# Recognition of PemK by an antibody Fv

On the growth inhibitor PemK from Rickettsieae, the antibody Fv described here covered a patch of loops and neighbouring strands, where charged side chains lay among prolines, tyrosines and aliphatic residues. Nothing was assayed: all structures and effects on binding were computed predictions.

Target sequence: MDKIEIKKGDIVVCVLSGDYGKPRPAVVIQSNSLNKTLASILVCPITTYLINTAIYRLLLTPTELNGLKSQSCIMVDKINAISIDKIDTKIGKLSFDEIIELNKALKYCQDLD

Starting Fv: VH: QVQLVQSGAEVKKPGASVKVSCKGSGYIFRYSSVHWVRQAPGQRLEWIGEIIPINGTTYYNQKFKGRVTLTVDISASTAYMELSSLRSEDTAVYYCARIPDWDTLTDGFDVWGQGTLVTVSS VL: DVVMTQSPLSLPVTPGEPASISCRSSQSLLNIYDFYALNWYLQKPGQSPQLLIYGVSIRASGVPDRFSGSGSGTDFTLKISRVEAEDVGVYYCMQNLDGSATFGQGTKVEIK

Predicted starting complex, target first:
Amino acid sequence: MDKIEIKKGDIVVCVLSGDYGKPRPAVVIQSNSLNKTLASILVCPITTYLINTAIYRLLLTPTELNGLKSQSCIMVDKINAISIDKIDTKIGKLSFDEIIELNKALKYCQDLD
Amino acid sequence: QVQLVQSGAEVKKPGASVKVSCKGSGYIFRYSSVHWVRQAPGQRLEWIGEIIPINGTTYYNQKFKGRVTLTVDISASTAYMELSSLRSEDTAVYYCARIPDWDTLTDGFDVWGQGTLVTVSS
Amino acid sequence: DVVMTQSPLSLPVTPGEPASISCRSSQSLLNIYDFYALNWYLQKPGQSPQLLIYGVSIRASGVPDRFSGSGSGTDFTLKISRVEAEDVGVYYCMQNLDGSATFGQGTKVEIK
């Protein structure tokens, strides 16, 4: 089976460590240059549980590009490293503007300027 | 329509094994975990384990001491539970149930199979 | 690990009257995604269980609004504002924190 080409901003389906076992979409946040040498990939989970609209819960509206079907948010504070082999499929990717907002949220959550 | 349809009732002797099937339809099978729950006569619901079809990961109730094996056949949209070294105390109705995919807010067992009576008698 | 304790275990009711069922967990049910892994099921006589409430307080599809759930931490409650004859059966709370599940003992609701 051909490997899925994974890039930052891609939305992939995976099962995350510490999850209650539900497969879920996650956004890839790892630098594209690292994909050649690492067996793992950094992701943030996406959830339809919308109780917090703070900067670390980045709202996503469904689009054809992102492939989401329901109003969702990125849990920017829940960074996970997963094996590339645990990624099932790519369902879409973030737009340019969504990546800008993601980067702002990541900097905030990690206290980076 | 989302459905889980289980295999028929089984009568077994102590020491034998039983394999119960659970066929899902009306949804994308690989994106929902499958749980197994049993109920002995007059007793409460008892969780047996979970299998996540997308990668085959399993979680088991320790009570069953490695006697239970959960498997899936994704191409047939079917989950299986095999319980070995049967005892009379294993007489129960066995249910499969799913947790829906991520597009549904629900995170409980929203659909259950009809149940499979397994009778273990000498 | 997580023990779920229901009270009462038997609840005779008069139709039209309210009913309340308590469920207590041995540890907090708040998961790493900041929501509570607490659900309620009804098993009517001779039937498979059916989901009533998930996430403490959210009614499953098709569940009448006379059913409501509340609670936090380790203490949770299911209420039926006006019991109807079709509400008889055994009610179970369940936790599914961290990929395992545990049911309470069940509360048998019956018409007196």

Binder residues carry the prefix HC (heavy chain) or LC (light chain), and unprefixed residues belong to PemK. Numbering is sequential along each chain and follows no antibody scheme. Each step was made on the running best, initially the starting Fv.

## The heavy-chain loops and their neighbours

Step 1, HC p.Leu105Arg, replaced a CDR-H3 leucine that rested against Tyr49. The variant showed essentially unchanged predicted binding and was not kept. The arginine only grazed Thr48, suggesting that the leucine's contact had been worth little.

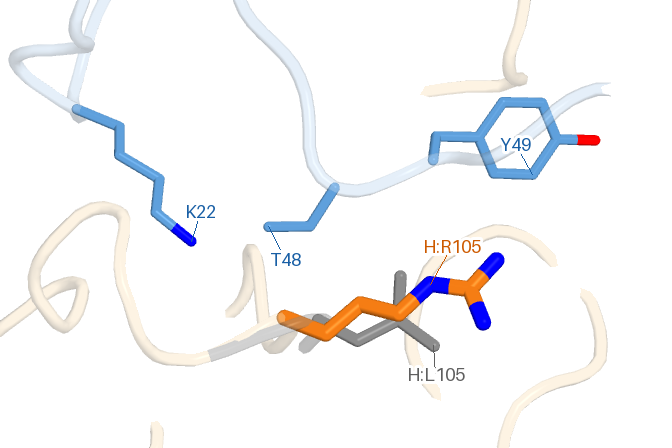
HC p.Leu105Arg near Lys22, Thr48 and Tyr49, with the old side chain gray, the new one orange and target residues blue. Dashes in these pictures mark polar contacts in a single prediction; the description keeps to bonds found in a majority of the models.

Step 2, HC p.Trp102Tyr, changed a CDR-H3 ring lying on Val13, Arg24 and Pro25. In modelled binding, the variant was improved, and it became the running best. The pose shifted, the tyrosine reached Ile91, and HC Glu50 formed a salt bridge with Lys22. The smaller ring may have let the Fv settle more comfortably.

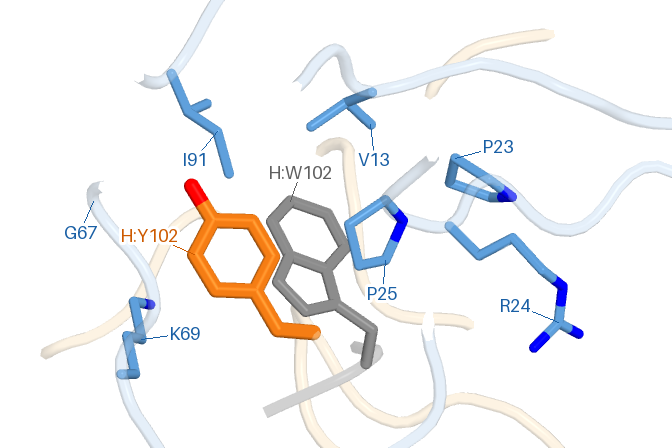
HC p.Trp102Tyr among Val13, Arg24, Pro25 and Ile91.

Step 3 combined HC p.Thr57Val/HC p.Thr106Ile/LC p.Phe35Ile. The threonines had respectively brushed Tyr20 and leaned on Tyr49, while the phenylalanine met Tyr49 and Met75. Against the running best, the set was predicted to leave a far poorer binder, and it was dropped. No reliable pose emerged, so the loss could not be traced to any contact or single substitution.

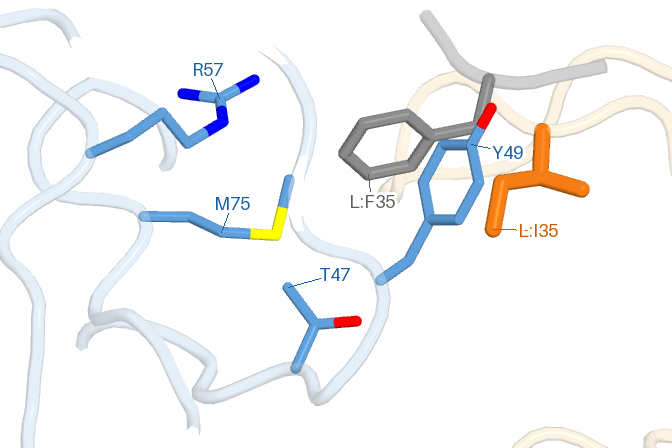
LC p.Phe35Ile near Thr47, Tyr49, Arg57 and Met75.

Step 4, HC p.Arg30Lys, exchanged a CDR-H1 arginine salt-bridged to Asp88. Following the substitution, the Fv was expected to bind about as strongly as before, and arginine stayed. Lysine made the same bridge, so either cation apparently served.

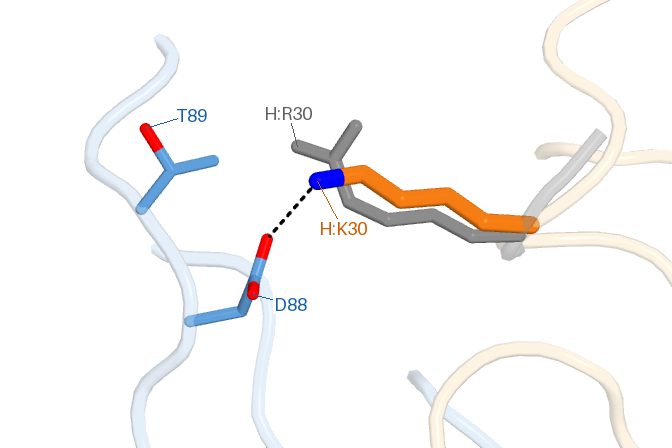
HC p.Arg30Lys beside Asp88 and Thr89.

Step 5, HC p.Leu105Asp, returned to the leucine, which now lay against Arg24, Thr47 and Met75. With aspartate introduced, the computed verdict for binding was improvement, and the variant became the running best. The new residue formed a salt bridge with Arg24, a hydrogen bond to Thr47 and backbone hydrogen bonds to Thr48 and Tyr49. A carboxylate probably satisfied polar groups that leucine could only cover.

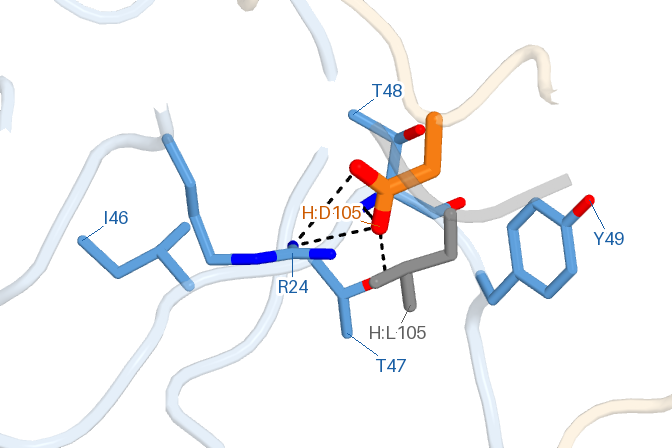
HC p.Leu105Asp with Arg24, Thr47, Thr48 and Tyr49, the old binder laid onto the new pose.

## The light-chain loops

Step 6 made LC p.Phe35Ile alone, removing a CDR-L1 ring that touched Thr47 and Tyr49. Per the model, this probably left recognition intact, and the running best stood. Isoleucine still met Tyr49, which seemed sufficient. This cast suspicion on the heavy-chain substitutions of step 3, although the background had since changed.

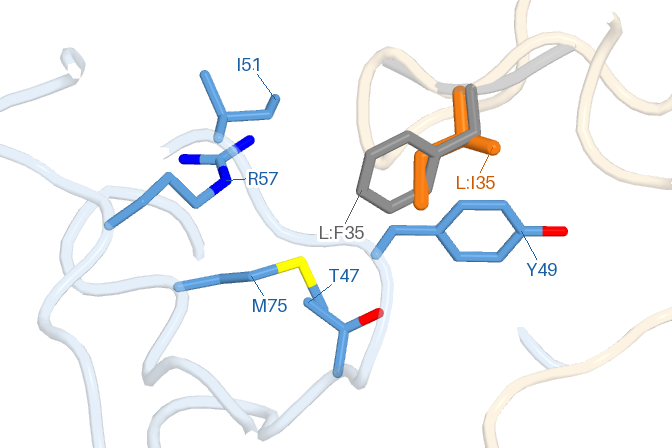
LC p.Phe35Ile beside Thr47, Tyr49 and Ile51.

Step 7, LC p.Val56Ala, trimmed a CDR-L2 valine with no persistent target contact. The variant showed much the same predicted binding and was set aside. Alanine likewise found no partner, as suited a position outside the interface.

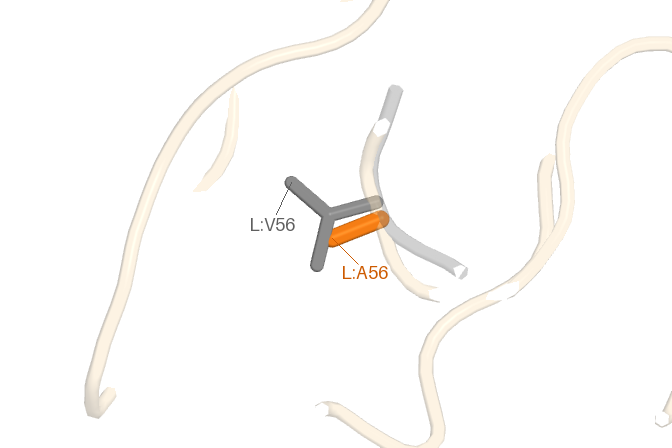
LC p.Val56Ala, with no target residue close enough to be drawn.

Step 8, LC p.Ile32Ser, altered a CDR-L1 residue joined to Lys78 by a backbone hydrogen bond. In computed binding, the variant was impaired, and isoleucine was retained. Serine touched and hydrogen-bonded to Asp19, but the Lys78 bond vanished. The branched side chain may have held the backbone in position for that bond.

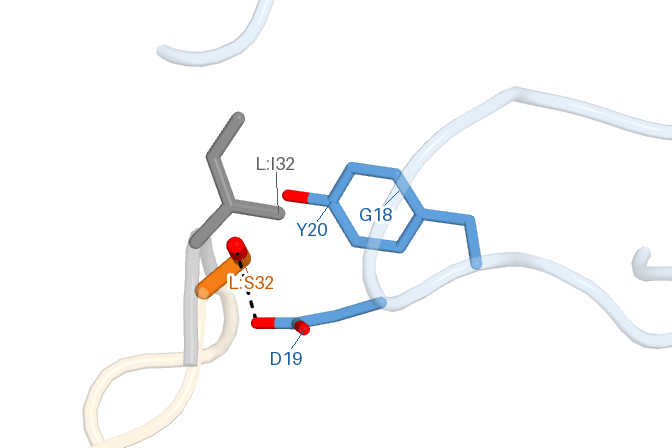
LC p.Ile32Ser near Gly18, Asp19 and Tyr20.

Step 9, LC p.Tyr33Met, replaced a tyrosine that hydrogen-bonded to Asp19 and nestled among Asp19, Arg24, Pro45 and Met75. Against the running best, it was predicted to leave a much poorer binder and was discarded. Methionine reached only Arg24 and Met75, and CDR-H2 lost contacts with Gly21 and Lys22. A flexible thioether presumably could not replace both a broad ring and its hydroxyl.

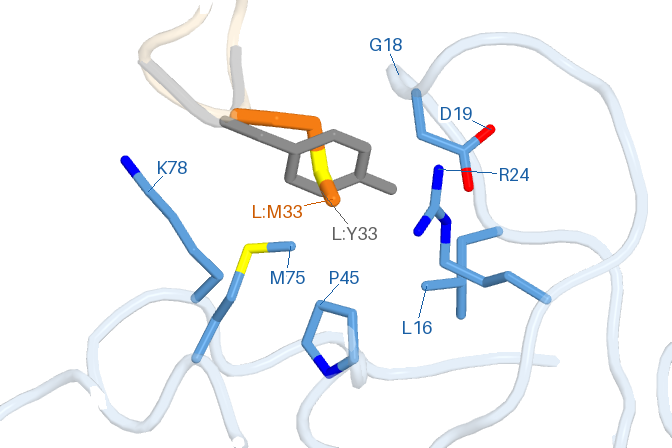
LC p.Tyr33Met among Asp19, Arg24, Pro45 and Met75.

## The surface around target Tyr20 and Arg24

Step 10, HC p.Tyr59Ile, removed a CDR-H2 tyrosine that lay against Tyr20 and hydrogen-bonded to its backbone. Following this change, the Fv was modelled as binding about as strongly as before, and tyrosine stayed. Isoleucine merely skimmed Tyr20, so those contacts appeared dispensable.

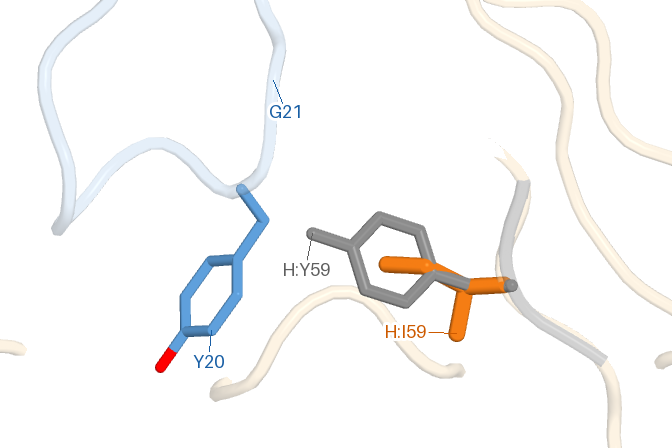
HC p.Tyr59Ile beside Tyr20 and Gly21.

Step 11 joined HC p.Tyr59Ala/HC p.Asp105Phe/LC p.Tyr33Phe. The old residues had made polar bonds, respectively, to Tyr20, to Arg24 and the Thr47–Tyr49 stretch, and to Asp19. With all three introduced, the predicted verdict was impairment, and none was kept.

Alanine lost touch with the target. Both phenylalanines found nonpolar partners, including Leu16 and Met75, but lacked the old polar bonds. That trade probably cost more than it returned, even with HC Asp107 now bridging to Arg24, although the individual effects were not separable.

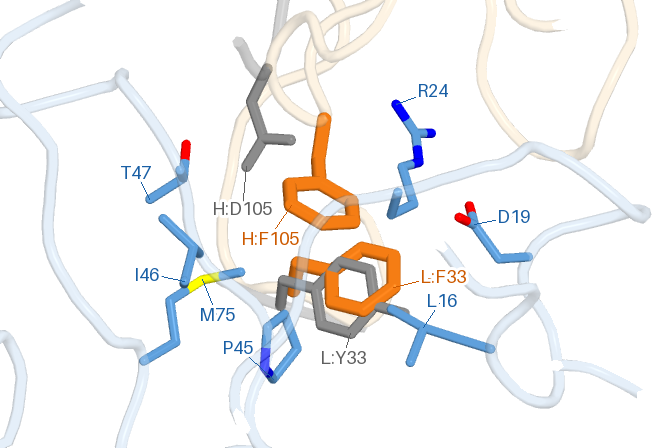
HC p.Asp105Phe/LC p.Tyr33Phe with Leu16, Asp19, Arg24 and Met75, the old binder laid onto the new pose.

Step 12, HC p.Tyr102His, changed the ring that now spanned Val13, Arg24, Pro25 and Ile91. Per the model, it probably impaired recognition severely, and tyrosine remained. Histidine kept only Val13, and CDR-H2 again lost contacts with Gly21 and Lys22. If tryptophan had been too bulky for this largely nonpolar patch, histidine seemed too small and polar.

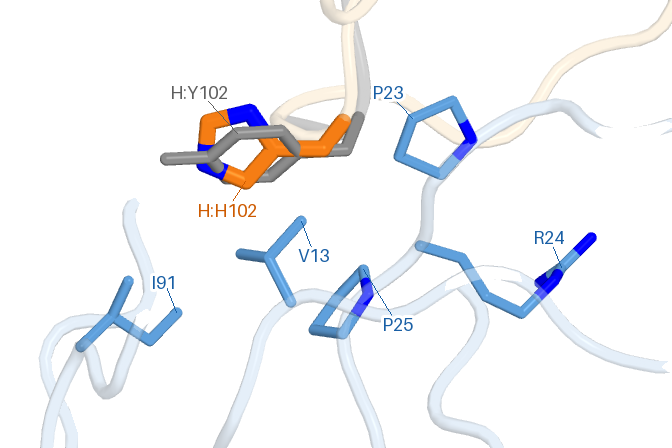
HC p.Tyr102His among Val13, Arg24, Pro25 and Ile91.

## CDR-H3 and the flanking loops

Step 13 combined HC p.Thr104Glu/HC p.Asp107Asn/LC p.Phe35Ile. The threonine had lightly touched Thr48 and Ser70, the aspartate had grazed Tyr49, and the phenylalanine had rested on Thr47 and Tyr49. The variant showed better predicted binding and became the running best.

Glutamate only brushed Thr48, asparagine scarcely reached Lys22, and isoleucine stayed on Tyr49. These contacts did not explain the gain. Because the light-chain substitution had been neutral alone, the heavy-chain pair was probably involved, but neither member could be credited individually.

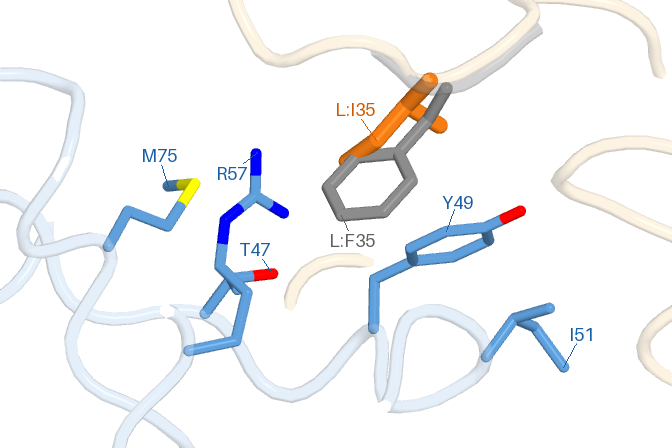
LC p.Phe35Ile with Thr47, Tyr49, Ile51 and Met75.

Step 14, HC p.Asp103Pro, replaced an aspartate that leaned on Lys69 and made a backbone hydrogen bond to Ser70. In modelled binding, the variant was impaired, and it was dropped. Proline kept the Lys69 contact but lost the bond, plausibly because it lacks an amide hydrogen and restricts the backbone. Neighbouring HC Tyr102 also parted from Arg24.

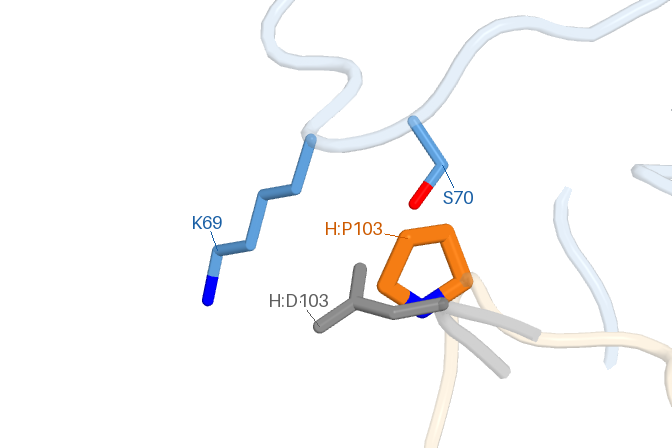
HC p.Asp103Pro beside Lys69 and Ser70.

Step 15 made HC p.Ile52Phe/HC p.Tyr102Met/LC p.Ile35Leu. HC Ile52 had covered Gly21 and Lys22, the tyrosine had occupied its patch between Val13 and Ile91, and LC Ile35 had met Tyr49. Against the running best, the set was predicted to leave a far poorer binder and was rejected.

Phenylalanine added a contact with Tyr20, leucine kept Tyr49, and methionine held Val13, Pro25 and Ile91 but not Arg24. Losing the tyrosine ring was a plausible cause, given step 12, but these modest contact changes could not establish it.

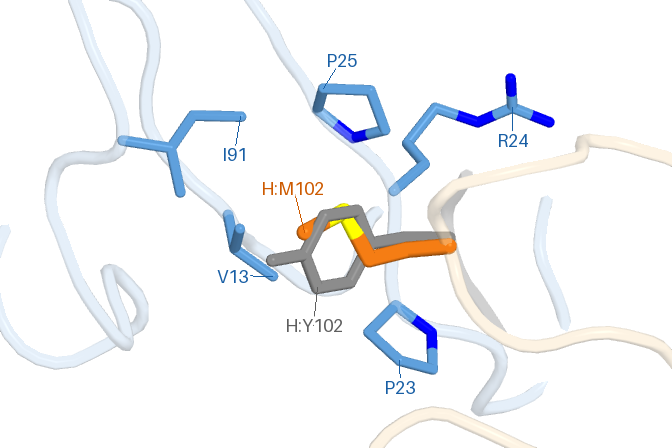
HC p.Tyr102Met among Val13, Arg24, Pro25 and Ile91.

Step 16, HC p.Tyr31Asp, replaced a CDR-H1 tyrosine that lay against Asp88 and hydrogen-bonded to it. Following the substitution, the Fv was expected to bind much more weakly, and tyrosine was retained. Aspartate made only glancing contact with Lys69, and HC Asp103 lost its backbone bond to Ser70. Besides removing the ring and its hydroxyl, the change probably brought repulsion from Asp88.

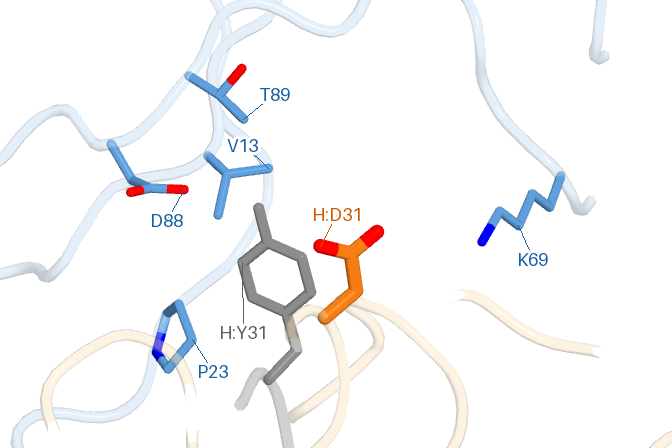
HC p.Tyr31Asp near Val13, Lys69 and Asp88.

## The interface as a whole

The best design overall came from step 13. It carried HC p.Trp102Tyr/HC p.Thr104Glu/HC p.Leu105Asp/HC p.Asp107Asn/LC p.Phe35Ile and was predicted to bind far better than the start, through a confidently modelled interface.

Its sequence: VH: QVQLVQSGAEVKKPGASVKVSCKGSGYIFRYSSVHWVRQAPGQRLEWIGEIIPINGTTYYNQKFKGRVTLTVDISASTAYMELSSLRSEDTAVYYCARIPDYDEDTNGFDVWGQGTLVTVSS VL: DVVMTQSPLSLPVTPGEPASISCRSSQSLLNIYDIYALNWYLQKPGQSPQLLIYGVSIRASGVPDRFSGSGSGTDFTLKISRVEAEDVGVYYCMQNLDGSATFGQGTKVEIK

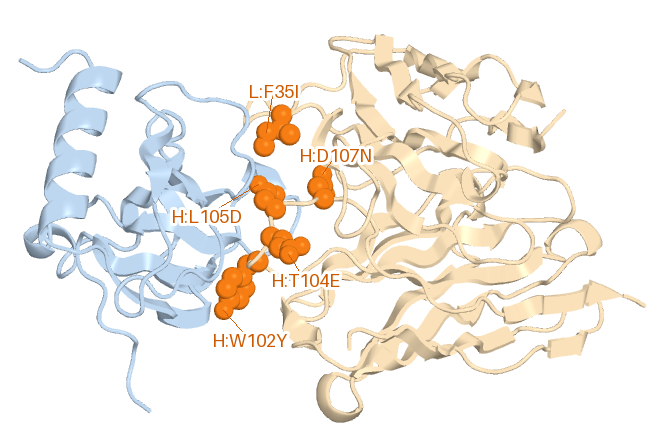
The whole final complex, with PemK pale blue, the Fv pale orange and side chains that differ from the start as orange spheres.

The predictions favored an interface carried by tyrosines: HC Tyr102 across Val13, Arg24, Pro25 and Ile91, LC Tyr33 between Asp19 and Met75, and HC Tyr31 against Asp88. At HC 105 they preferred a short acidic side chain able to pair with Arg24 and Thr47. They also favored keeping LC Ile32 and HC Asp103, with their backbone bonds to Lys78 and Ser70, while HC Glu104 and HC Asn107 were supported only within a combination.

There was latitude for either arginine or lysine at HC 30, isoleucine in place of a ring at HC 59 or LC 35, and alanine at LC 56. The predictions argued against tryptophan or histidine at HC 102, methionine at LC 33, an acid facing Asp88, and loop substitutions that gave up the backbone bonds to Lys78 or Ser70.